# Reading the interface between a minibinder and a UPF0398 protein

A phenylalanine on a surface loop marks this site on the target, UPF0398 protein GMB86_13035 from Bacillales. Its partner is a 63-residue minibinder. All structures and binding effects described here are computed, and none is measured.

Target sequence: MQVFLITGYKPHELGIFSEKHEGIRVIKHCIRSQILQLVEEGVQWFIISGQLGVEIWAAEEILTLKEEGYEMKLAVLPPFYEQEERWSETMKETYQRILSEADFTDFISKRPYQSPLQLKQKNDFLVDKSDGILLLYDTEQPGTPKYYLQAANIKNKRGHYPIRFITRYDIESAAEELREQDPNYWTQG

Starting binder: MTKKEFEEKGGMAYLKLQSKEGEIYEVPIDWQDVFDGMDESVEDWMEAHLSKLDLELLSYELI

Computed backbone of the complex, before any changes:
Amino acid sequence: MQVFLITGYKPHELGIFSEKHEGIRVIKHCIRSQILQLVEEGVQWFIISGQLGVEIWAAEEILTLKEEGYEMKLAVLPPFYEQEERWSETMKETYQRILSEADFTDFISKRPYQSPLQLKQKNDFLVDKSDGILLLYDTEQPGTPKYYLQAANIKNKRGHYPIRFITRYDIESAAEELREQDPNYWTQG
Amino acid sequence: MTKKEFEEKGGMAYLKLQSKEGEIYEVPIDWQDVFDGMDESVEDWMEAHLSKLDLELLSYELI
């Protein structure tokens, strides 16, 4: 059984503060393409923590792909109870729907947030329980995904742990594909 | 506050931000967001990050 962790930037790291931001559609298109490639390579499970941003967008694409008849499973392993407590009502609803529709859920720390150690435990646990990572991250634009990259590099040094990047080039390619399919797609930017 | 003080106080905050158009956003950040560069405080990181995004910090609340 092959399991891939999916993660990347938070919305604020991408300058995205609205669910209606046009960039989300481009990112989702790119994530969908990468997920399908991984499924063709034998990946059966995708894991996320439920973090806002790339992970939530990936989960939405996975659930859509499952409805379209593709075979894959989603595991959601939140770092602690109530991570969504202070999120907007819309994002809470999205998160709860993803939890309810996931094939597996469990909390890494079975208590509410209490310390930054729980965040490090999240990163290490998810890398430990996966066979590879799909990471939306550009090293020229540093951000929180670097902590996952650090853990992944350590695991890869001790074994085989593929790191599949979604780069700025991949995003630009996805944007071009969407523009060719819908001439009005980028009217808002 | 220093990055270390932020970590010791729980390492999570909720930012209240405003765009030039007046829209209000509420954004969680944690200790892993506050890294890098020349920044020595959480406030310096917030100011640098938000300036690049053309956003104004209205307040923040430690969790």

Mutations always refer to the binder, and each round starts from the best design so far.

## Round 1: Tyr14Leu

Does binding survive Tyr14Leu intact?

Prediction: Yes, and it improves. Tyr14, in the binder's first strand, lies against target Arg86 and hydrogen-bonds to its backbone. Leucine cannot make that bond and only grazes the arginine, so the contacts do not explain the gain. Tyr14Leu is carried forward.

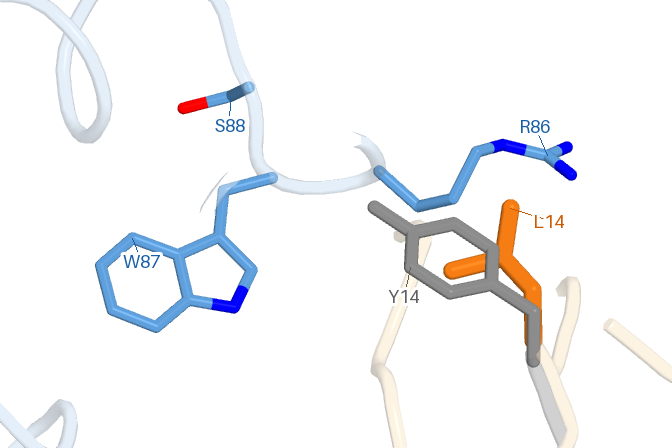
Tyr14Leu, with the old side chain gray, the new one orange, and target Arg86, Trp87 and Ser88 blue. Throughout, dashed lines are the polar contacts of just the one model drawn; only those that persist from model to model count as bonds in the text.

## Round 2: Leu14Gln/Tyr25Leu

Does Leu14Gln/Tyr25Leu raise binding?

Prediction: It doesn't; binding is flat. Glutamine restores the hydrogen bond to the backbone of target Arg86. In the binder's second strand, leucine meets target Phe17 as tyrosine did, which suggests that this contact needs no ring. Neither mutation is kept.

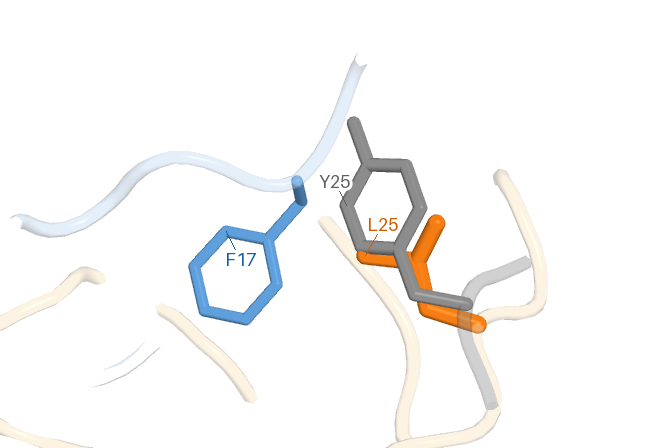
Tyr25Leu beside target Phe17.

## Round 3: Leu14Gln/Trp31Ile

Does Leu14Gln/Trp31Ile improve affinity for the target?

Prediction: No, affinity is steady. Glutamine again bonds to the backbone of target Arg86, apparently to little effect. Binder loop residue Trp31 rests on target Pro116, whereas the smaller isoleucine only brushes target Pro116 and Leu119. Binder Ile29 gains contact with target His12. The pair is set aside.

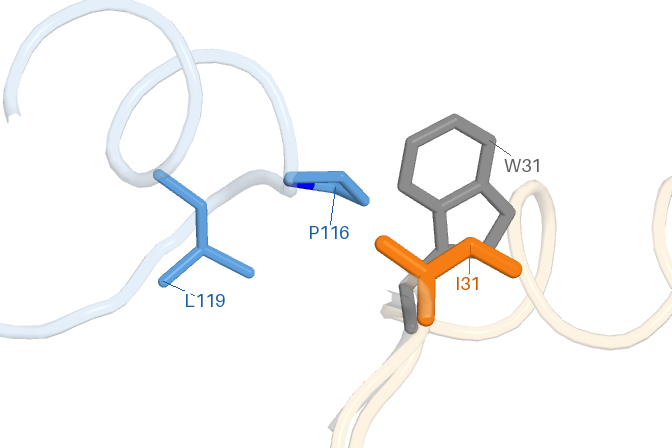
Trp31Ile with target Pro116 and Leu119.

## Round 4: Phe35Gln/Leu53Phe

Would Phe35Gln/Leu53Phe help or hurt the interaction?

Prediction: Help. Binder loop residue Phe35, which starts out against target Pro142 and Gly143, has no lasting contact in the best design so far. Glutamine meets target Gly143 and hydrogen-bonds to target Lys146. In the binder's second helix, Leu53 touches target Phe17, while the broader phenylalanine also covers target Leu14 and Gly15. Binder Ile29 gains contact with target His12 too.

The new bond or the wider packing could be responsible, but the mutations arrive together and cannot be separated. Both are carried forward.

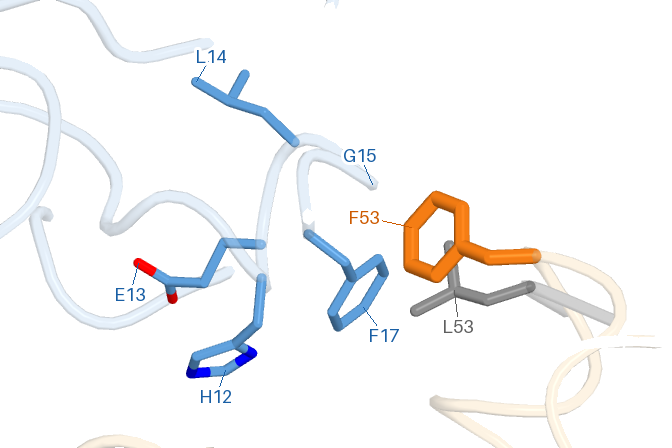
Leu53Phe with target His12, Glu13, Leu14, Gly15 and Phe17.

## Round 5: Glu61Phe/Ile63Val

Does the Glu61Phe/Ile63Val variant bind more tightly than the best design so far?

Prediction: No, about as tightly. Glu61, in the binder's third strand, forms a salt bridge with target Arg86, which the uncharged phenylalanine scarcely reaches. At the binder's end, valine retains isoleucine's contact with that arginine. The bridge seems dispensable, perhaps because water competes for its charges. Neither mutation is kept.

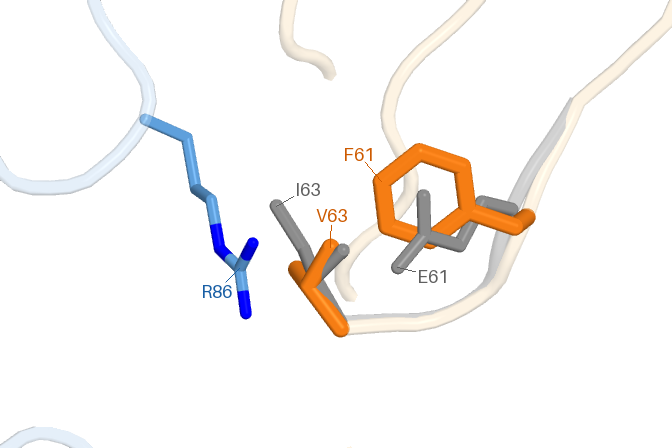
Glu61Phe and Ile63Val around target Arg86.

## Round 6: Leu55Ile/Glu61Asp

Does the Leu55Ile/Glu61Asp variant bind more tightly or more loosely?

Prediction: Neither; it binds about as well. Either isomer at binder loop position 55 sits against target Phe17. Aspartate keeps glutamate's charge but is shorter, and the bridge to target Arg86 is lost. Binder Tyr25 and Pro28 gain contacts with target Ser18 and Leu52, respectively. The pair is dropped.

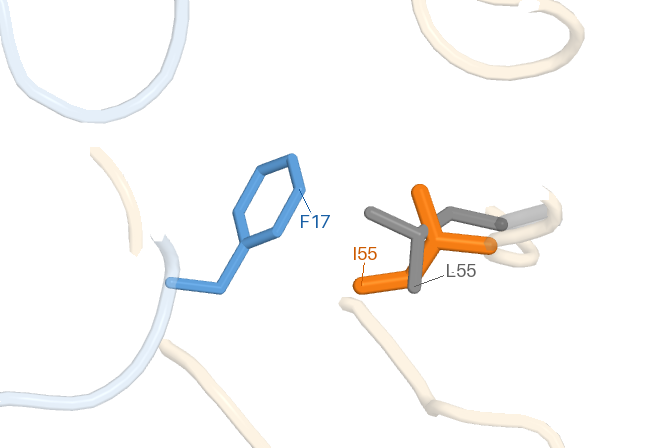
Leu55Ile next to target Phe17.

## Round 7: Gln35Leu

Does binding survive Gln35Leu intact?

Prediction: Yes, intact. The binder loop trades its contact with target Gly143 and hydrogen bond to target Lys146 for nonpolar contact with target Pro142. One interaction may offset the other. Gln35 stays.

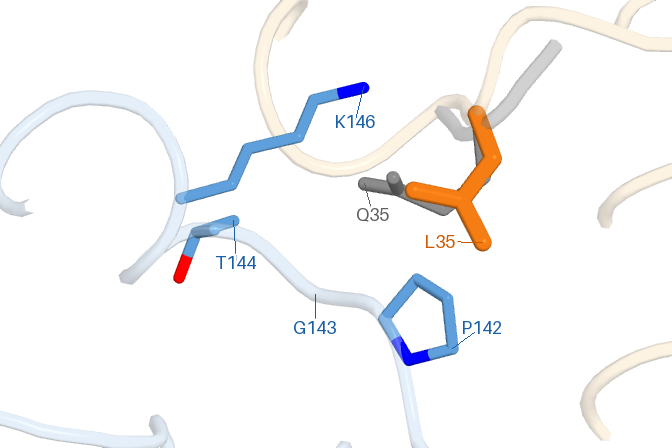
Gln35Leu with target Pro142, Gly143, Thr144 and Lys146.

## Round 8: Asp36Val/Leu50Ala

Does Asp36Val/Leu50Ala raise binding?

Prediction: It does. Binder loop position 36 has no lasting target contact before or after. Leu50, in the binder's second helix, just grazes target Phe17, and alanine loses even that. Binder Gln35 gains contact with target Pro142, so the loop may settle differently, but direct contacts at the mutated positions offer no explanation. Both mutations are carried forward.

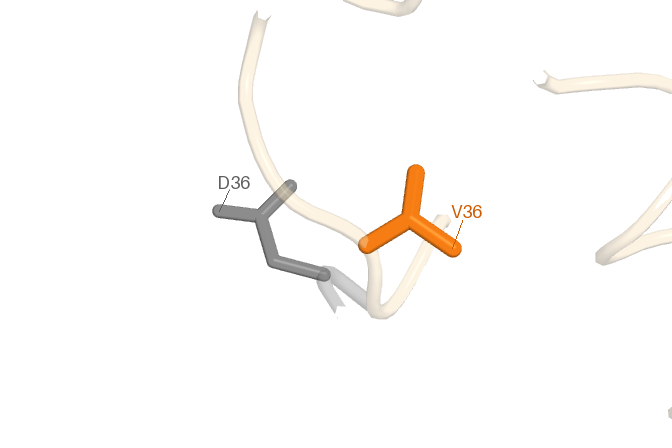
Asp36Val, with no target residue near enough to be drawn.

## Round 9: Met12Arg

Does Met12Arg improve the binder's affinity?

Prediction: No, affinity is steady. In the binder's first strand, both side chains lie against target Tyr113. Arginine's long hydrocarbon stem may stand in for methionine. Met12 stays.

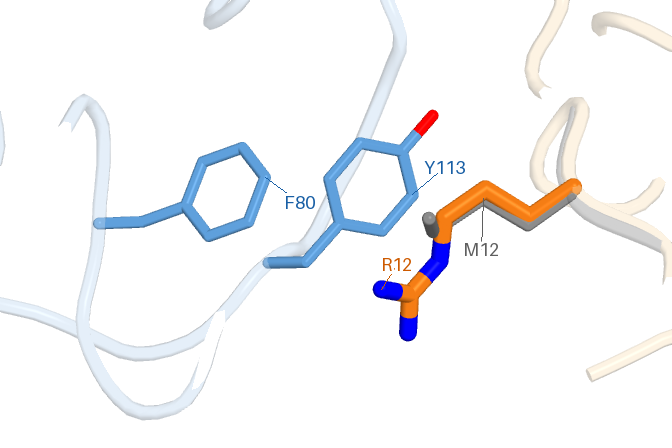
Met12Arg with target Phe80 and Tyr113.

## Round 10: Phe53Asn

Would Phe53Asn help or hurt the interaction?

Prediction: Neither, really. The smaller, polar asparagine keeps the binder helix in touch with target Phe17 but gives up target Leu14 and Gly15. The ring's extra reach appears unnecessary in this design. Phe53 remains.

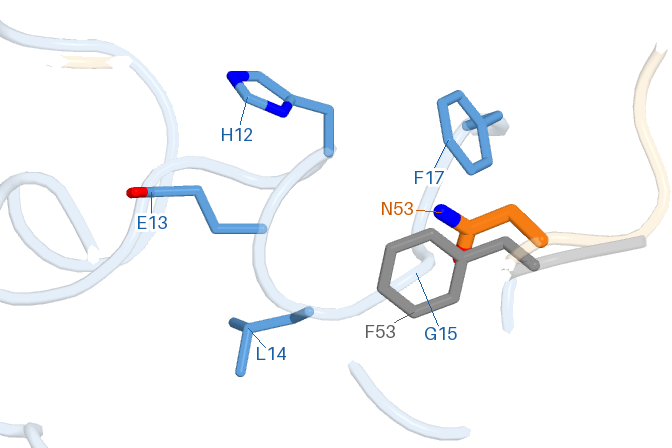
Phe53Asn with target His12, Glu13, Leu14, Gly15 and Phe17.

## Round 11: Gln32Phe/Phe53Glu

Does the Gln32Phe/Phe53Glu variant bind more tightly than the best design so far?

Prediction: No, less tightly. Binder loop residue Gln32 fits against target Leu119 and Tyr147 and hydrogen-bonds to target Asn123. Phenylalanine adds contact with target Pro116 and Lys120 but forfeits the bond. Binder Glu53 retains target Gly15 and Phe17 while losing target Leu14. Elsewhere, binder Gln35 parts from target Pro142 and Gly143, and binder His49 loses its bond to the backbone of target His12.

A bulky ring may displace the loop, or a charge may sit poorly beside target Phe17, and this round cannot tell which. Both mutations are rejected.

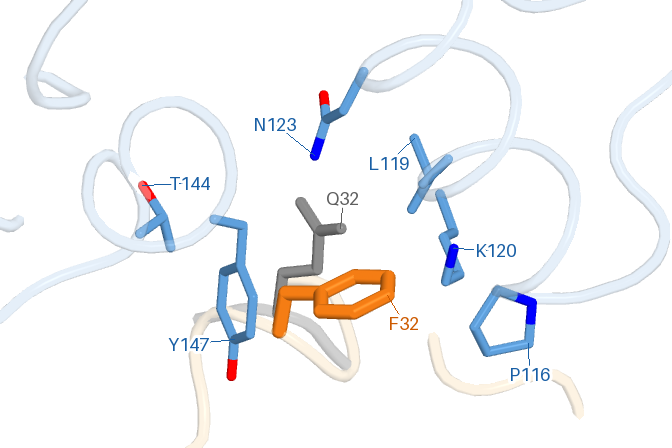
Gln32Phe among target Pro116, Leu119, Lys120, Asn123, Thr144 and Tyr147.

## Round 12: Tyr25Phe

Does the Tyr25Phe variant bind more tightly or more loosely?

Prediction: Neither; it binds about as well. Without its hydroxyl, the ring on the binder's second strand still meets target Phe17, as expected of a mainly nonpolar contact. Tyr25 stays.

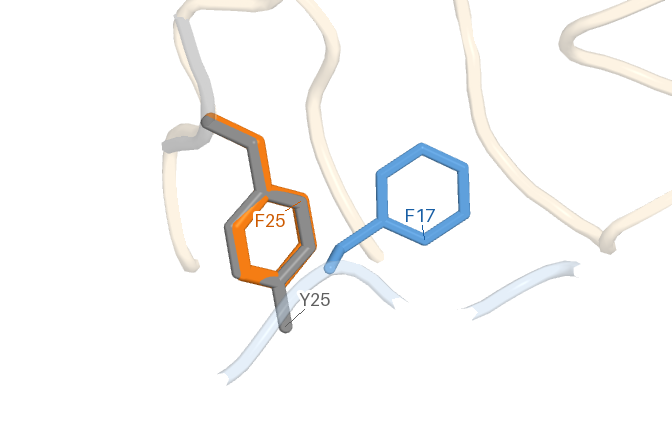
Tyr25Phe beside target Phe17.

## Round 13: Glu7Lys/Gln35Asn

Does binding survive Glu7Lys/Gln35Asn intact?

Prediction: Yes, intact. Position 7, in the binder's first helix, touches the uncharged target Pro116 whichever charge it carries. The shorter amide of binder Asn35 keeps the bond to target Lys146 but leaves target Pro142 and Gly143. Binder Trp31 may compensate, gaining a hydrogen bond to the backbone of target Pro116 and contact with target Leu119. Neither mutation is kept.

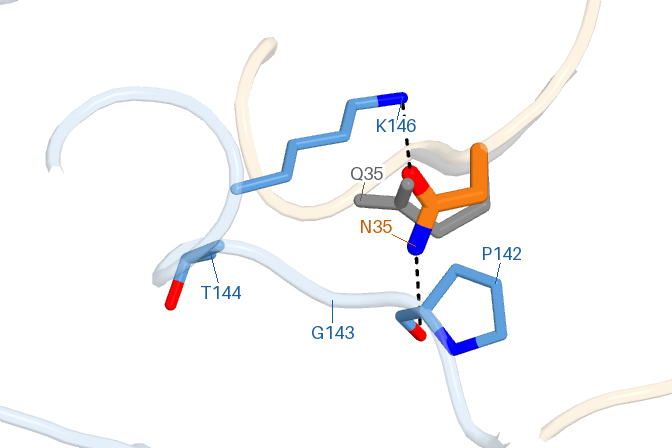
Gln35Asn with target Pro142, Gly143, Thr144 and Lys146.

## Round 14: Gly10Leu/Phe53Ser

Does Gly10Leu/Phe53Ser raise binding?

Prediction: It doesn't; binding is flat. Binder loop position 10 hydrogen-bonds to target Tyr113 through its own backbone, so leucine can preserve the bond. Binder Ser53, like asparagine earlier, retains contact only with target Phe17. The pair is set aside.

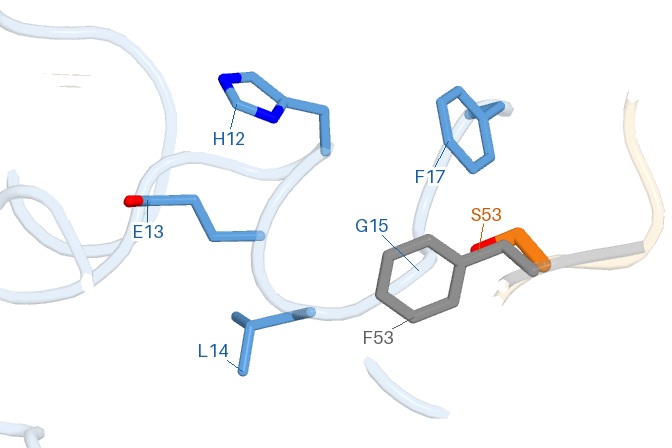
Phe53Ser with target His12, Glu13, Leu14, Gly15 and Phe17.

## Round 15: Met12Arg/Gln32Glu

Does Met12Arg/Gln32Glu improve affinity?

Prediction: No, it holds steady. Arginine again lies along target Tyr113. Glutamate, shaped much like glutamine, keeps the bond to target Asn123 and contact with target Leu119 and Tyr147, adding target Thr144. Shape and hydrogen bonding may matter more here than charge. Neither mutation is kept.

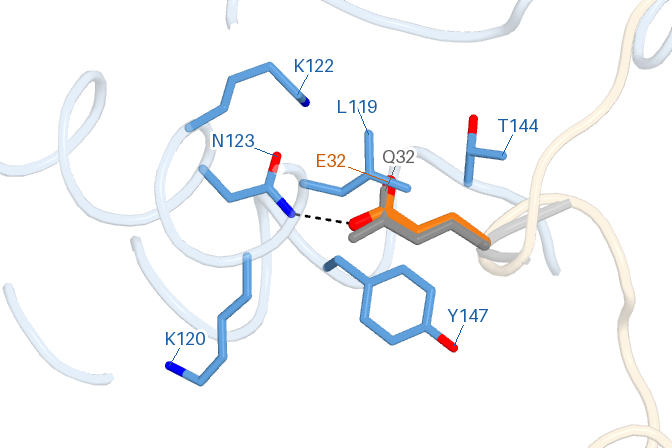
Gln32Glu among target Leu119, Lys120, Lys122, Asn123, Thr144 and Tyr147.

## Round 16: Met12Arg/Trp31Phe

Would Met12Arg/Trp31Phe help or hurt?

Prediction: Neither, really. Arginine maintains contact with target Tyr113, and phenylalanine replaces tryptophan against target Pro116, where a smaller ring seems sufficient. Binder Pro28 loses touch with target Trp87. The pair is dropped.

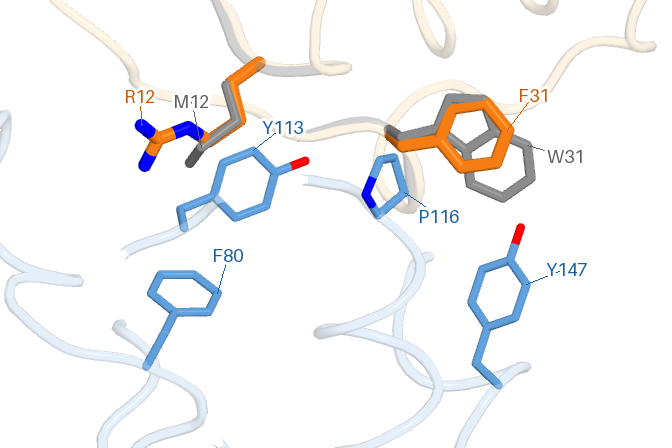
Met12Arg and Trp31Phe with target Phe80, Tyr113, Pro116 and Tyr147.

## Round 17: Asp33Ala/Glu61Ile

Does the Asp33Ala/Glu61Ile variant bind more tightly than the best design so far?

Prediction: No, about as tightly. Binder loop residue Asp33 forms a salt bridge with target Lys10 and a hydrogen bond with target His12, but sits near the like charge of target Glu13. Alanine removes attraction and repulsion together, so these may cancel. Isoleucine gives up the bridge to target Arg86. Other contacts shift as well, with binder Met12 and Trp31 reaching target Leu119. Neither mutation is kept.

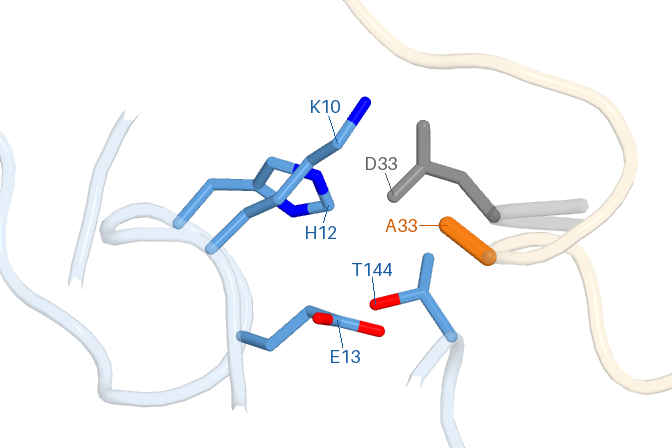
Asp33Ala with target Lys10, His12, Glu13 and Thr144.

## The resulting design

The best design overall carries Tyr14Leu/Phe35Gln/Asp36Val/Leu50Ala/Leu53Phe. It is predicted to bind far better than the starting binder, and its interface is modelled with confidence.

Final binder: MTKKEFEEKGGMALLKLQSKEGEIYEVPIDWQDVQVGMDESVEDWMEAHASKFDLELLSYELI

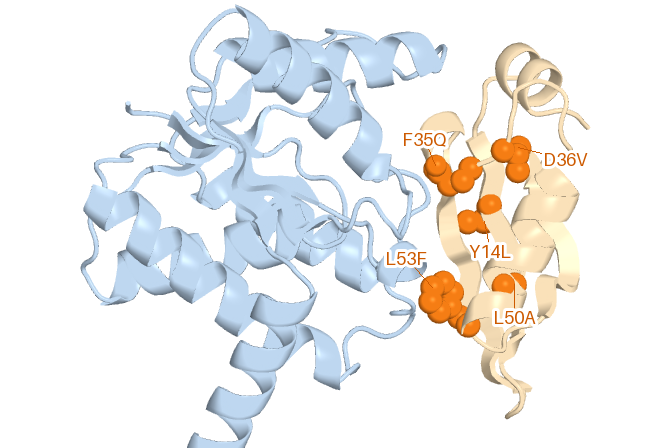
The whole final complex, with the target pale blue, the binder pale orange, and side chains that differ from the start as orange spheres.

## What this target wants from a binder

The predictions favor a mostly nonpolar surface around target Phe17, supplied by binder Leu17, Tyr25, Val27, Phe53 and Leu55. Position 25 needs no ring, and 53 also accepts small, neutral polar residues. Binder Val27, Ile29 and His49 meet target His12, though none is tested by mutation.

In the binder loop, the favored arrangement has a hydrophobic residue at 31 by target Pro116, a glutamine-shaped hydrogen-bond partner at 32 for target Asn123, and an amide at 35 for target Lys146, although leucine there fares similarly. A long side chain at binder position 12 covers target Tyr113. Binder Asp30 and Asp33 pair with target Lys10, and binder Glu61 with target Arg86, but the bridges from 33 and 61 appear dispensable.

The predictions also favor leucine over tyrosine at binder position 14, and binder Val36 together with Ala50, despite little direct contact. The combination to avoid is phenylalanine at binder position 32 with glutamate at 53, which weakens predicted binding.